The target is an HPr domain-containing protein from Halobacillus.

Target sequence: MEVTRMEELSSYQLHLHQPLQTNQVMKLYKLVSKSNQNVYVHQNHLIADSGHLPKLMSFFLLMDINEPLVMIIDGEEVEQTFQEIESSWKDNIAEANCRRRYTDSIINSNSSIFV

Starting minibinder sequence: QSLEEKIEEIFEEADELVKKLEDEDEDEDEEEEVEFEFNIGGVNISLSGPFNAEQIFDILTLFFNALRSALQ

All structures and outcomes here are computed rather than measured, with each mutation's effect inferred from the predicted interface.

The first trial introduces F11G and L67N into the binder, and predicted affinity decreases. In the parent sequence, F11 on helix 1 rests against target P54 and M57, while L67 on helix 2 meets target L61. The variant cannot be placed reliably on the target. Glycine removes the aromatic side chain and asparagine makes a nonpolar position polar, so lost hydrophobic contact is a likely cause, although the two effects cannot be separated.

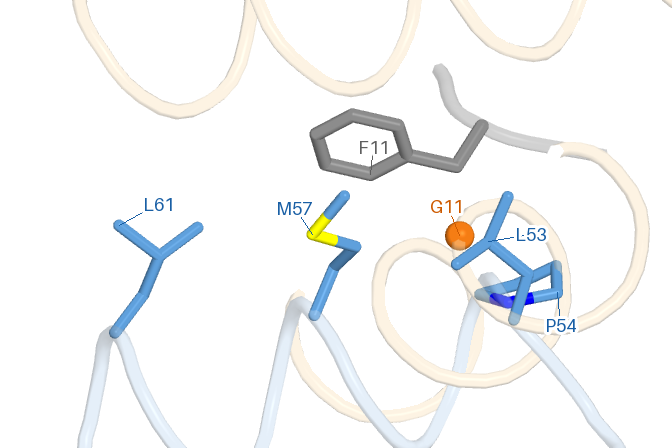
F11G, overlaid on the parent's pose near target L53, P54, M57 and L61, with the old side chain gray, the new residue orange and target residues blue. These views use one predicted model apiece and draw its polar contacts as dashes; some don't hold up in repeat predictions, and the text doesn't count them.

Trial 2 combines E8D with F57L and ranks lower than the starting design. Binder E8 lies against target P54 and forms a salt bridge with target K55, and binder F57 contacts target M26, Y29 and K30. Both replacements are smaller and may fall short of these partners, but the variant has no dependable binding geometry in which to check this.

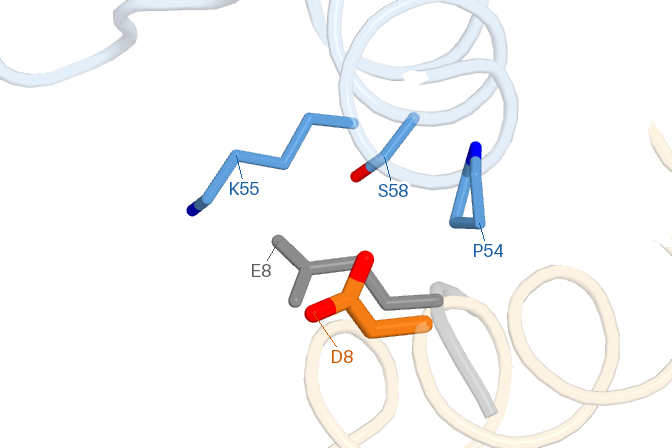
E8D, overlaid on the parent's pose beside target P54, K55 and S58.

In trial 3, the single mutation R68H is expected to hurt binding. Binder R68 hydrogen bonds to the target backbone at L20 and F60, whereas with histidine the binder's placement becomes uncertain. A short, mostly neutral ring is probably a poor substitute for a long, flexible hydrogen bond donor.

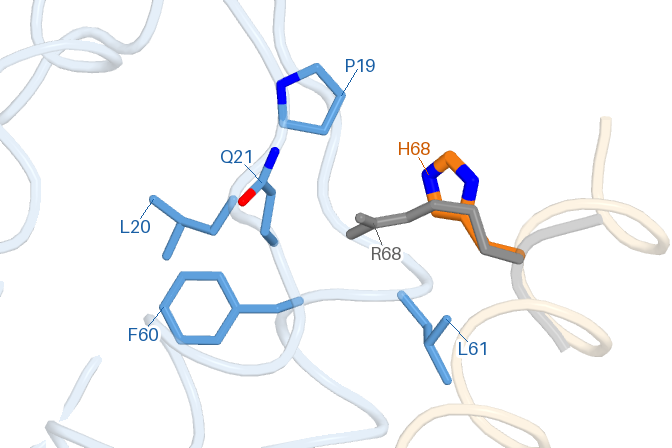
R68H, shown with target P19, L20, Q21, F60 and L61.

Trial 4 pairs T61M with R68K, and the modelled interface improves greatly. Binder T61 touches target T22, whereas M61 reaches target M57 and L61, a nonpolar surface that should suit methionine's flexible, hydrophobic chain. Binder K68 hydrogen bonds to the backbone of target L61, replacing the arginine's bonds to target L20 and F60.

The whole binder also shifts. Its E4 and E12 gain hydrogen bonds to target H45 and H52, respectively, and its F11 now meets target S58. In exchange, binder L3 leaves target L62, and binder I7 leaves target S58 and L62. The gain belongs to the two mutations together with this rearrangement, and the variant becomes the parent sequence.

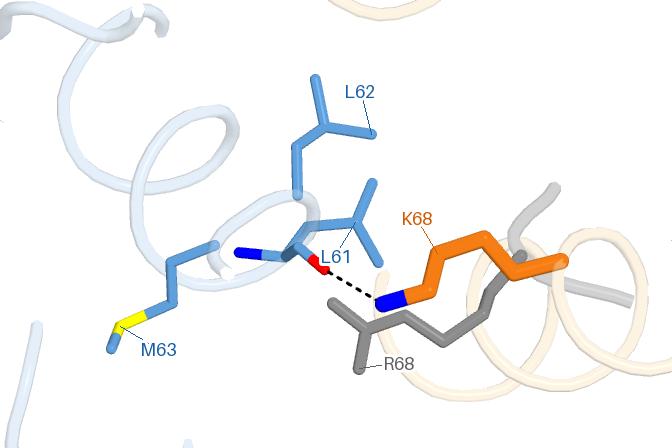
R68K near target L61, L62 and M63, with the old binder overlaid on the new pose.

With I7L and M61F, trial 5 is predicted to bind far worse than this parent. Binder I7 and M61 both touch target L61, and M61 also touches target M57. No well-defined complex emerges for the variant. Since both positions stay hydrophobic, the trouble may be shape: leucine branches at a different carbon, and a rigid phenyl ring cannot bend as methionine does. Either mutation could be responsible.

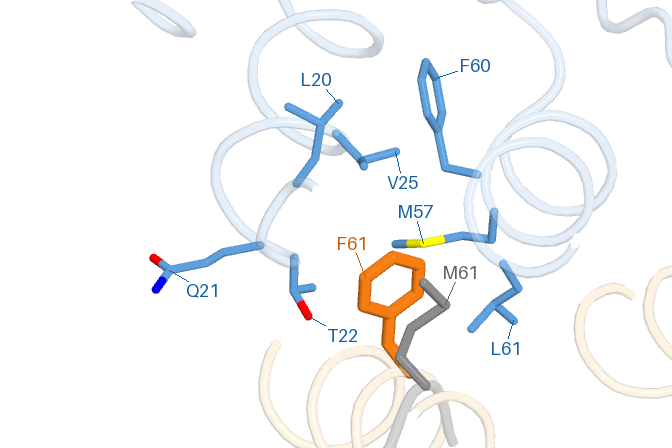
M61F among target residues including T22, V25, M57, F60 and L61.

Trial 6 makes only E54D, and predicted affinity decreases sharply. Binder E54 lies along target N23 and M26, but with aspartate the prediction no longer settles on a trustworthy arrangement. The charge is unchanged and just one methylene group is gone, which suggests that reach or nonpolar surface matters at this position.

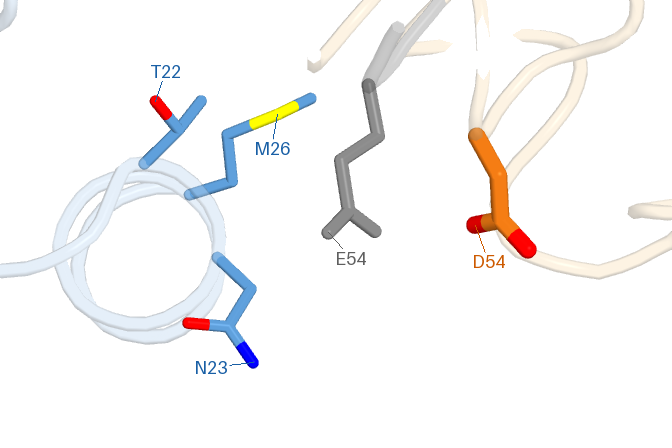
E54D, overlaid on the parent's pose next to target T22, N23 and M26.

Trial 7, F11M with E28Q, ranks far lower. Binder F11 spans target P54, M57 and S58, and methionine retains P54 and M57 but gives up S58. In a binder loop, E28 forms a salt bridge with target K30, while the neutral Q28 finds no lasting partner. Binder E54 also loses contact with target N23. Removing the broad ring, the charge pair or both could explain the decline.

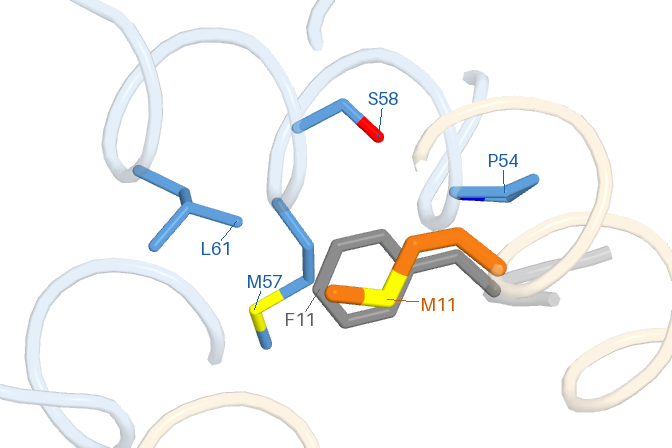
F11M, shown with target P54, M57, S58 and L61.

I59F and K68R make up trial 8, in which the modelled interface deteriorates severely. Binder I59 has no consistent contact with the target, and K68 bonds to the backbone of target L61. The variant's position is too uncertain to assign contacts. A larger residue at 59 might disturb the binder's own packing, or arginine might fit the shifted interface less well than lysine, but this trial cannot tell which.

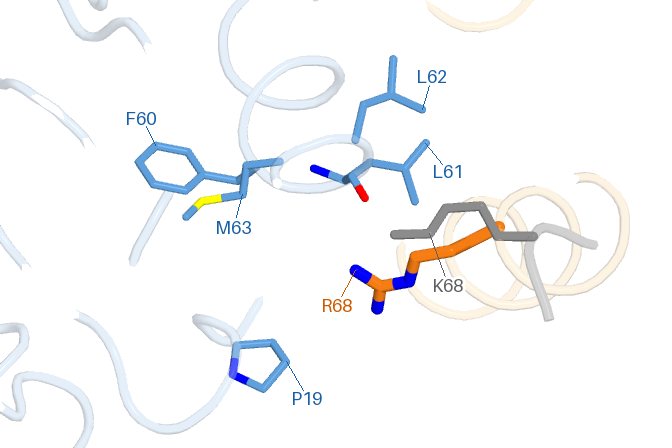
K68R, overlaid on the parent's pose near target P19, F60, L61, L62 and M63.

Trial 9 applies F57L alone, and the variant is predicted to bind worse. In the current parent sequence, binder F57 sits against target L53 and M57. Leucine touches target M26 instead. The aromatic ring appears to cover a hydrophobic patch that the smaller side chain misses, so F57 stays.

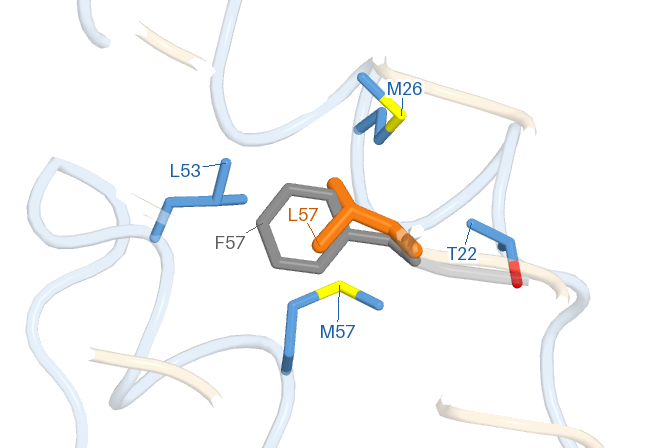
F57L beside target T22, M26, L53 and M57.

F11Y, in trial 10, is expected to hurt binding greatly. The parent's F11 ring fits against target P54, M57 and S58, and the tyrosine variant has no reliable docked position. Tyrosine adds only a hydroxyl group, which may crowd the site or become buried without a hydrogen bond partner.

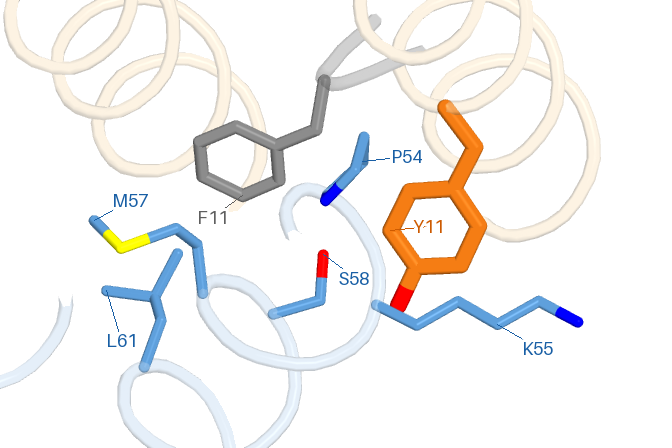
F11Y, shown with target P54, K55, M57, S58 and L61.

Trial 11 introduces E8L, and predicted affinity increases. Binder E8 lies against target K55 and forms a salt bridge with it. Leucine forfeits the charge pair but still touches target K55 and adds target P54. Exposed salt bridges often contribute little because water competes for both charges, so covering the proline ring and the lysine's hydrocarbon stem may be worth more. E8L joins the parent sequence.

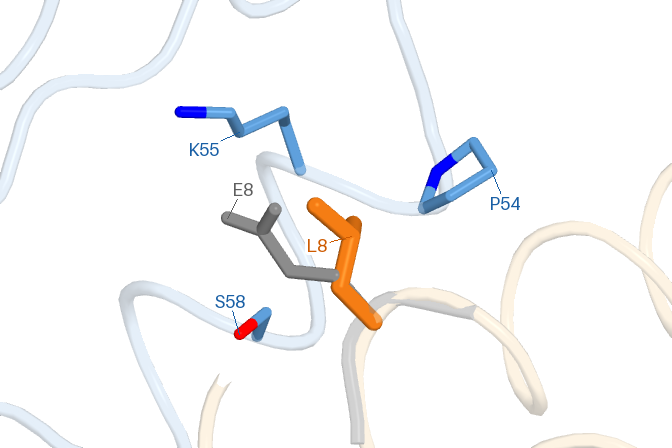
E8L next to target P54, K55 and S58.

Trial 12 combines L3F and E54L, and the design ranks higher. Binder L3 has no regular partner on the target in the parent, whereas the larger F3 reaches target L62. At binder position 54, glutamate contacts target N23 and M26, and leucine contacts target T22 and N23. Elsewhere, binder N65 gains target L61, and binder F57 loses a contact it has with target M26 in this parent. Added nonpolar contact at either mutated site could account for the result. Both mutations are carried forward.

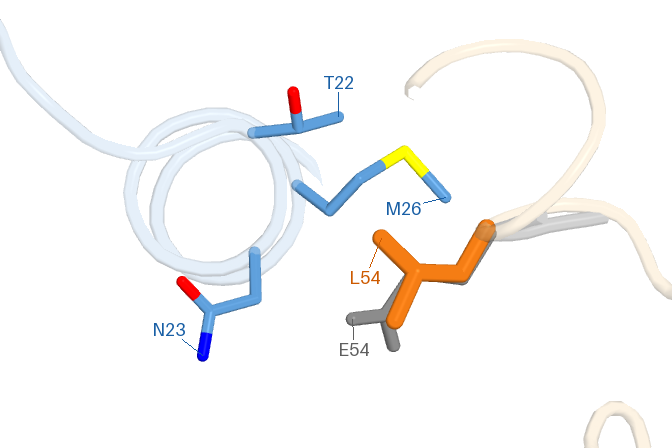
E54L beside target T22, N23 and M26.

In trial 13, D58E leaves predicted affinity essentially unchanged. Binder D58 both touches target T22 and hydrogen bonds to it. The longer glutamate stays in contact without the hydrogen bond, and binder F57 regains target M26. These changes may offset each other, or each may count for little. The parent sequence keeps D58.

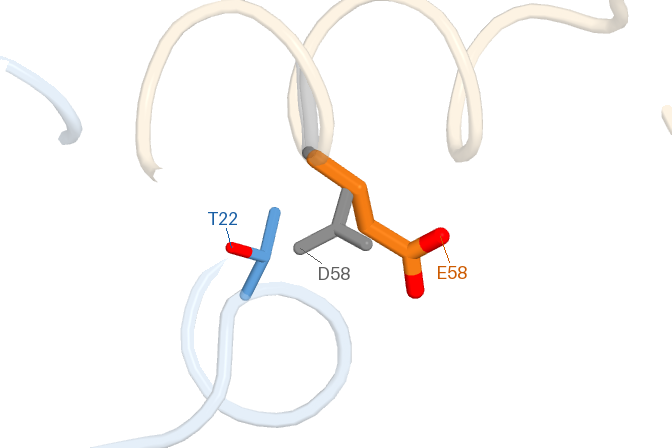
D58E, shown with target T22.

The modelled interface deteriorates with D15N and L54I, the mutations of trial 14. Binder position 15 touches target P54 whether it is aspartate or asparagine. Binder I54, however, trades target T22 and N23 for M26, while binder F57 gains target M26 and binder N65 loses target L61. Isoleucine branches close to the backbone and may sit less well here than leucine, though the lost charge at position 15 could also contribute.

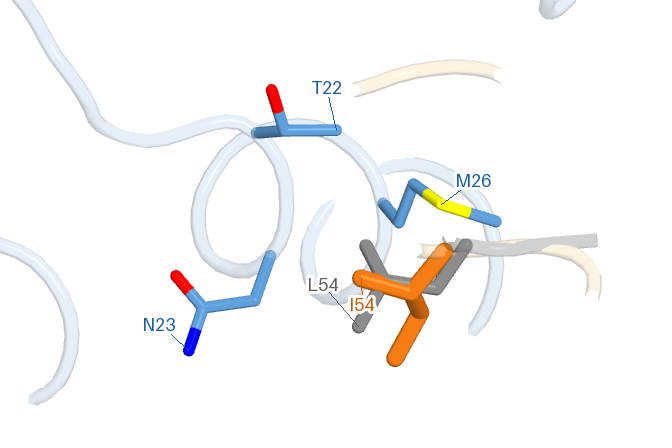
L54I near target T22, N23 and M26.

Trial 15 joins D58E to N65Q and ranks about level with the parent sequence. Binder E58 again touches target T22 without a hydrogen bond, and Q65 meets target L61 just as N65 does. Binder L54 and F57 both pick up target M26. The two longer side chains seem to be tolerated, but the added contacts bring no clear advantage, and neither mutation is kept.

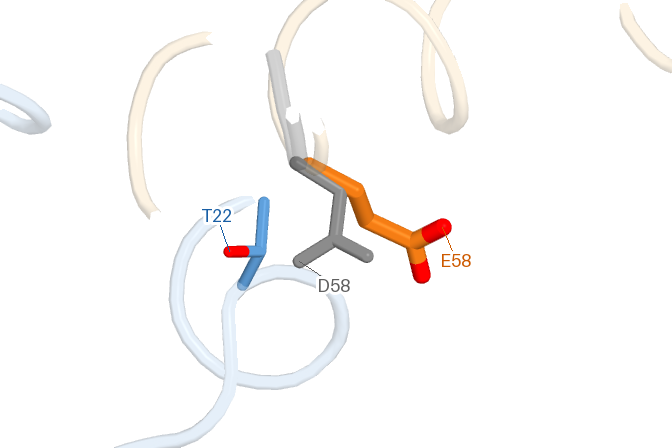
D58E next to target T22.

Trial 16, D58E with K68R, is predicted to bind worse. Binder E58 behaves as before, and R68 preserves the lysine's hydrogen bond to the backbone of target L61. That target residue gains contact with binder F11 but loses binder N65, and binder L54 and F57 both reach target M26. Because D58E alone makes little difference in this parent, K68R is the likelier cause. Its bulkier charged group may be harder to accommodate, although the contacts offer no clear explanation.

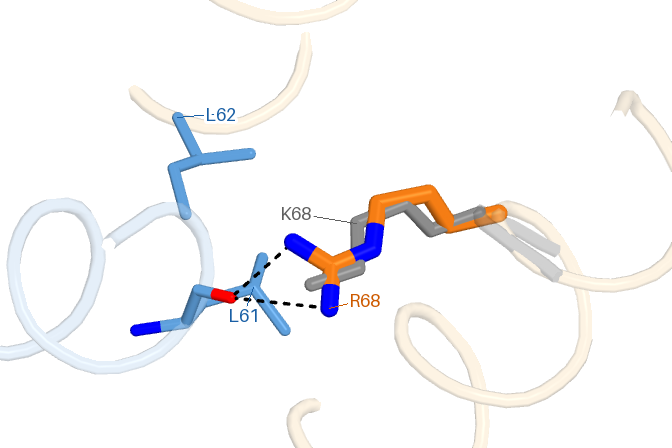
K68R beside target L61 and L62.

S69A, in trial 17, is expected neither to help nor to hurt. Neither serine nor alanine at this position on binder helix 2 makes a persistent contact with the target, which is consistent with the neutral result. The parent sequence retains S69.

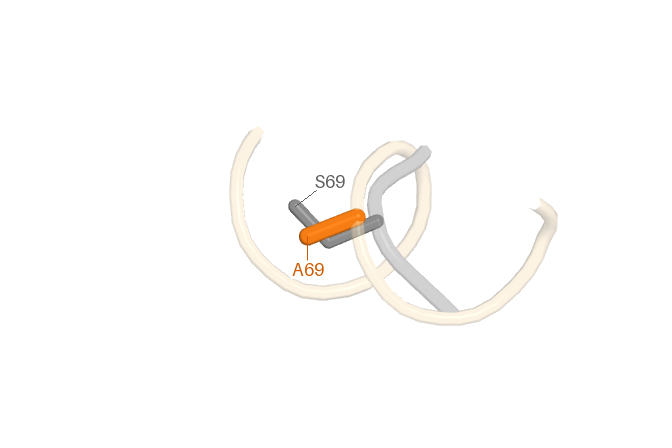
S69A, with no target residue close enough to be drawn.

Trial 18 makes E37N and L54M, and predicted affinity decreases. Position 37, on a binder strand, has no stable target contact before or after. Binder M54 keeps the leucine's partners, target T22 and N23, and adds target M26, while binder N65 loses target L61. Methionine's flexibility may carry a cost, or E37N may act through the binder's fold or charge. The contacts do not settle the matter, and both mutations are dropped.

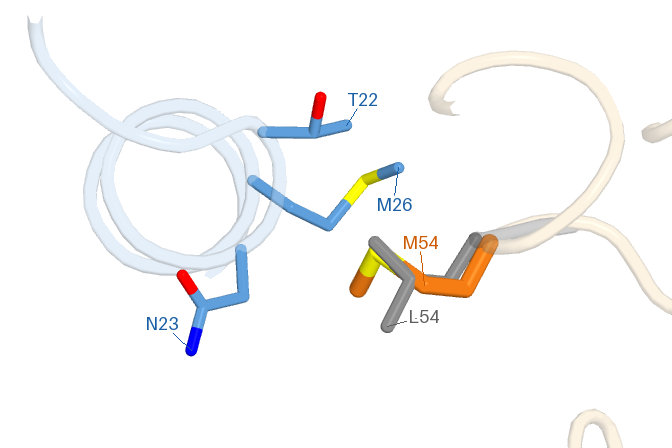
L54M, shown with target T22, N23 and M26.

The best design overall is the one from trial 12, which carries L3F, E8L, E54L, T61M and R68K. It ranks far higher than the starting design, and its interface is predicted with confidence.

Final sequence: QSFEEKILEIFEEADELVKKLEDEDEDEDEEEEVEFEFNIGGVNISLSGPFNALQIFDILMLFFNALKSALQ

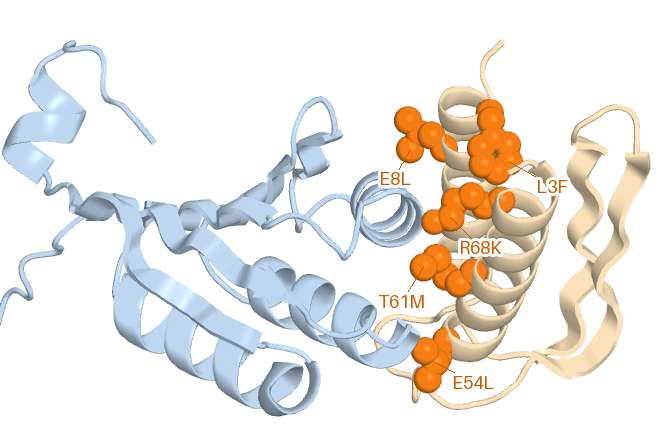
The whole final complex, with the target pale blue, the binder pale orange and the side chains that differ from the start as orange spheres.

For this target, the predictions favor two binder helices that lay closely fitted hydrophobic side chains over target L53, P54, M57, L61 and L62. On helix 1, they favor leucine over glutamate at position 8, against target P54 and K55, and phenylalanine at 11, across target P54, M57 and S58. On helix 2, they favor phenylalanine at 57, against target L53 and M57. Further preferences are supported as pairs: a flexible methionine at 61 with a lysine at 68 that bonds to the target backbone, and phenylalanine at 3 with leucine at 54. Binder I7, F64 and N65 complete the cover of target L61. Polar links run from binder E4 to target H45, binder E28 to target K30 and binder D58 to target T22, though the last hydrogen bond appears dispensable.

The predictions disfavor tyrosine at binder position 11, leucine at 57, aspartate at 54 and histidine at 68, and probably arginine at 68 too. Glycine or methionine at 11, phenylalanine at 61, and isoleucine or methionine at 54 also warrant caution, although each ranks lower only in company with another mutation. At these positions, the modelled interface appears to depend on a side chain's length and shape as well as its chemical class.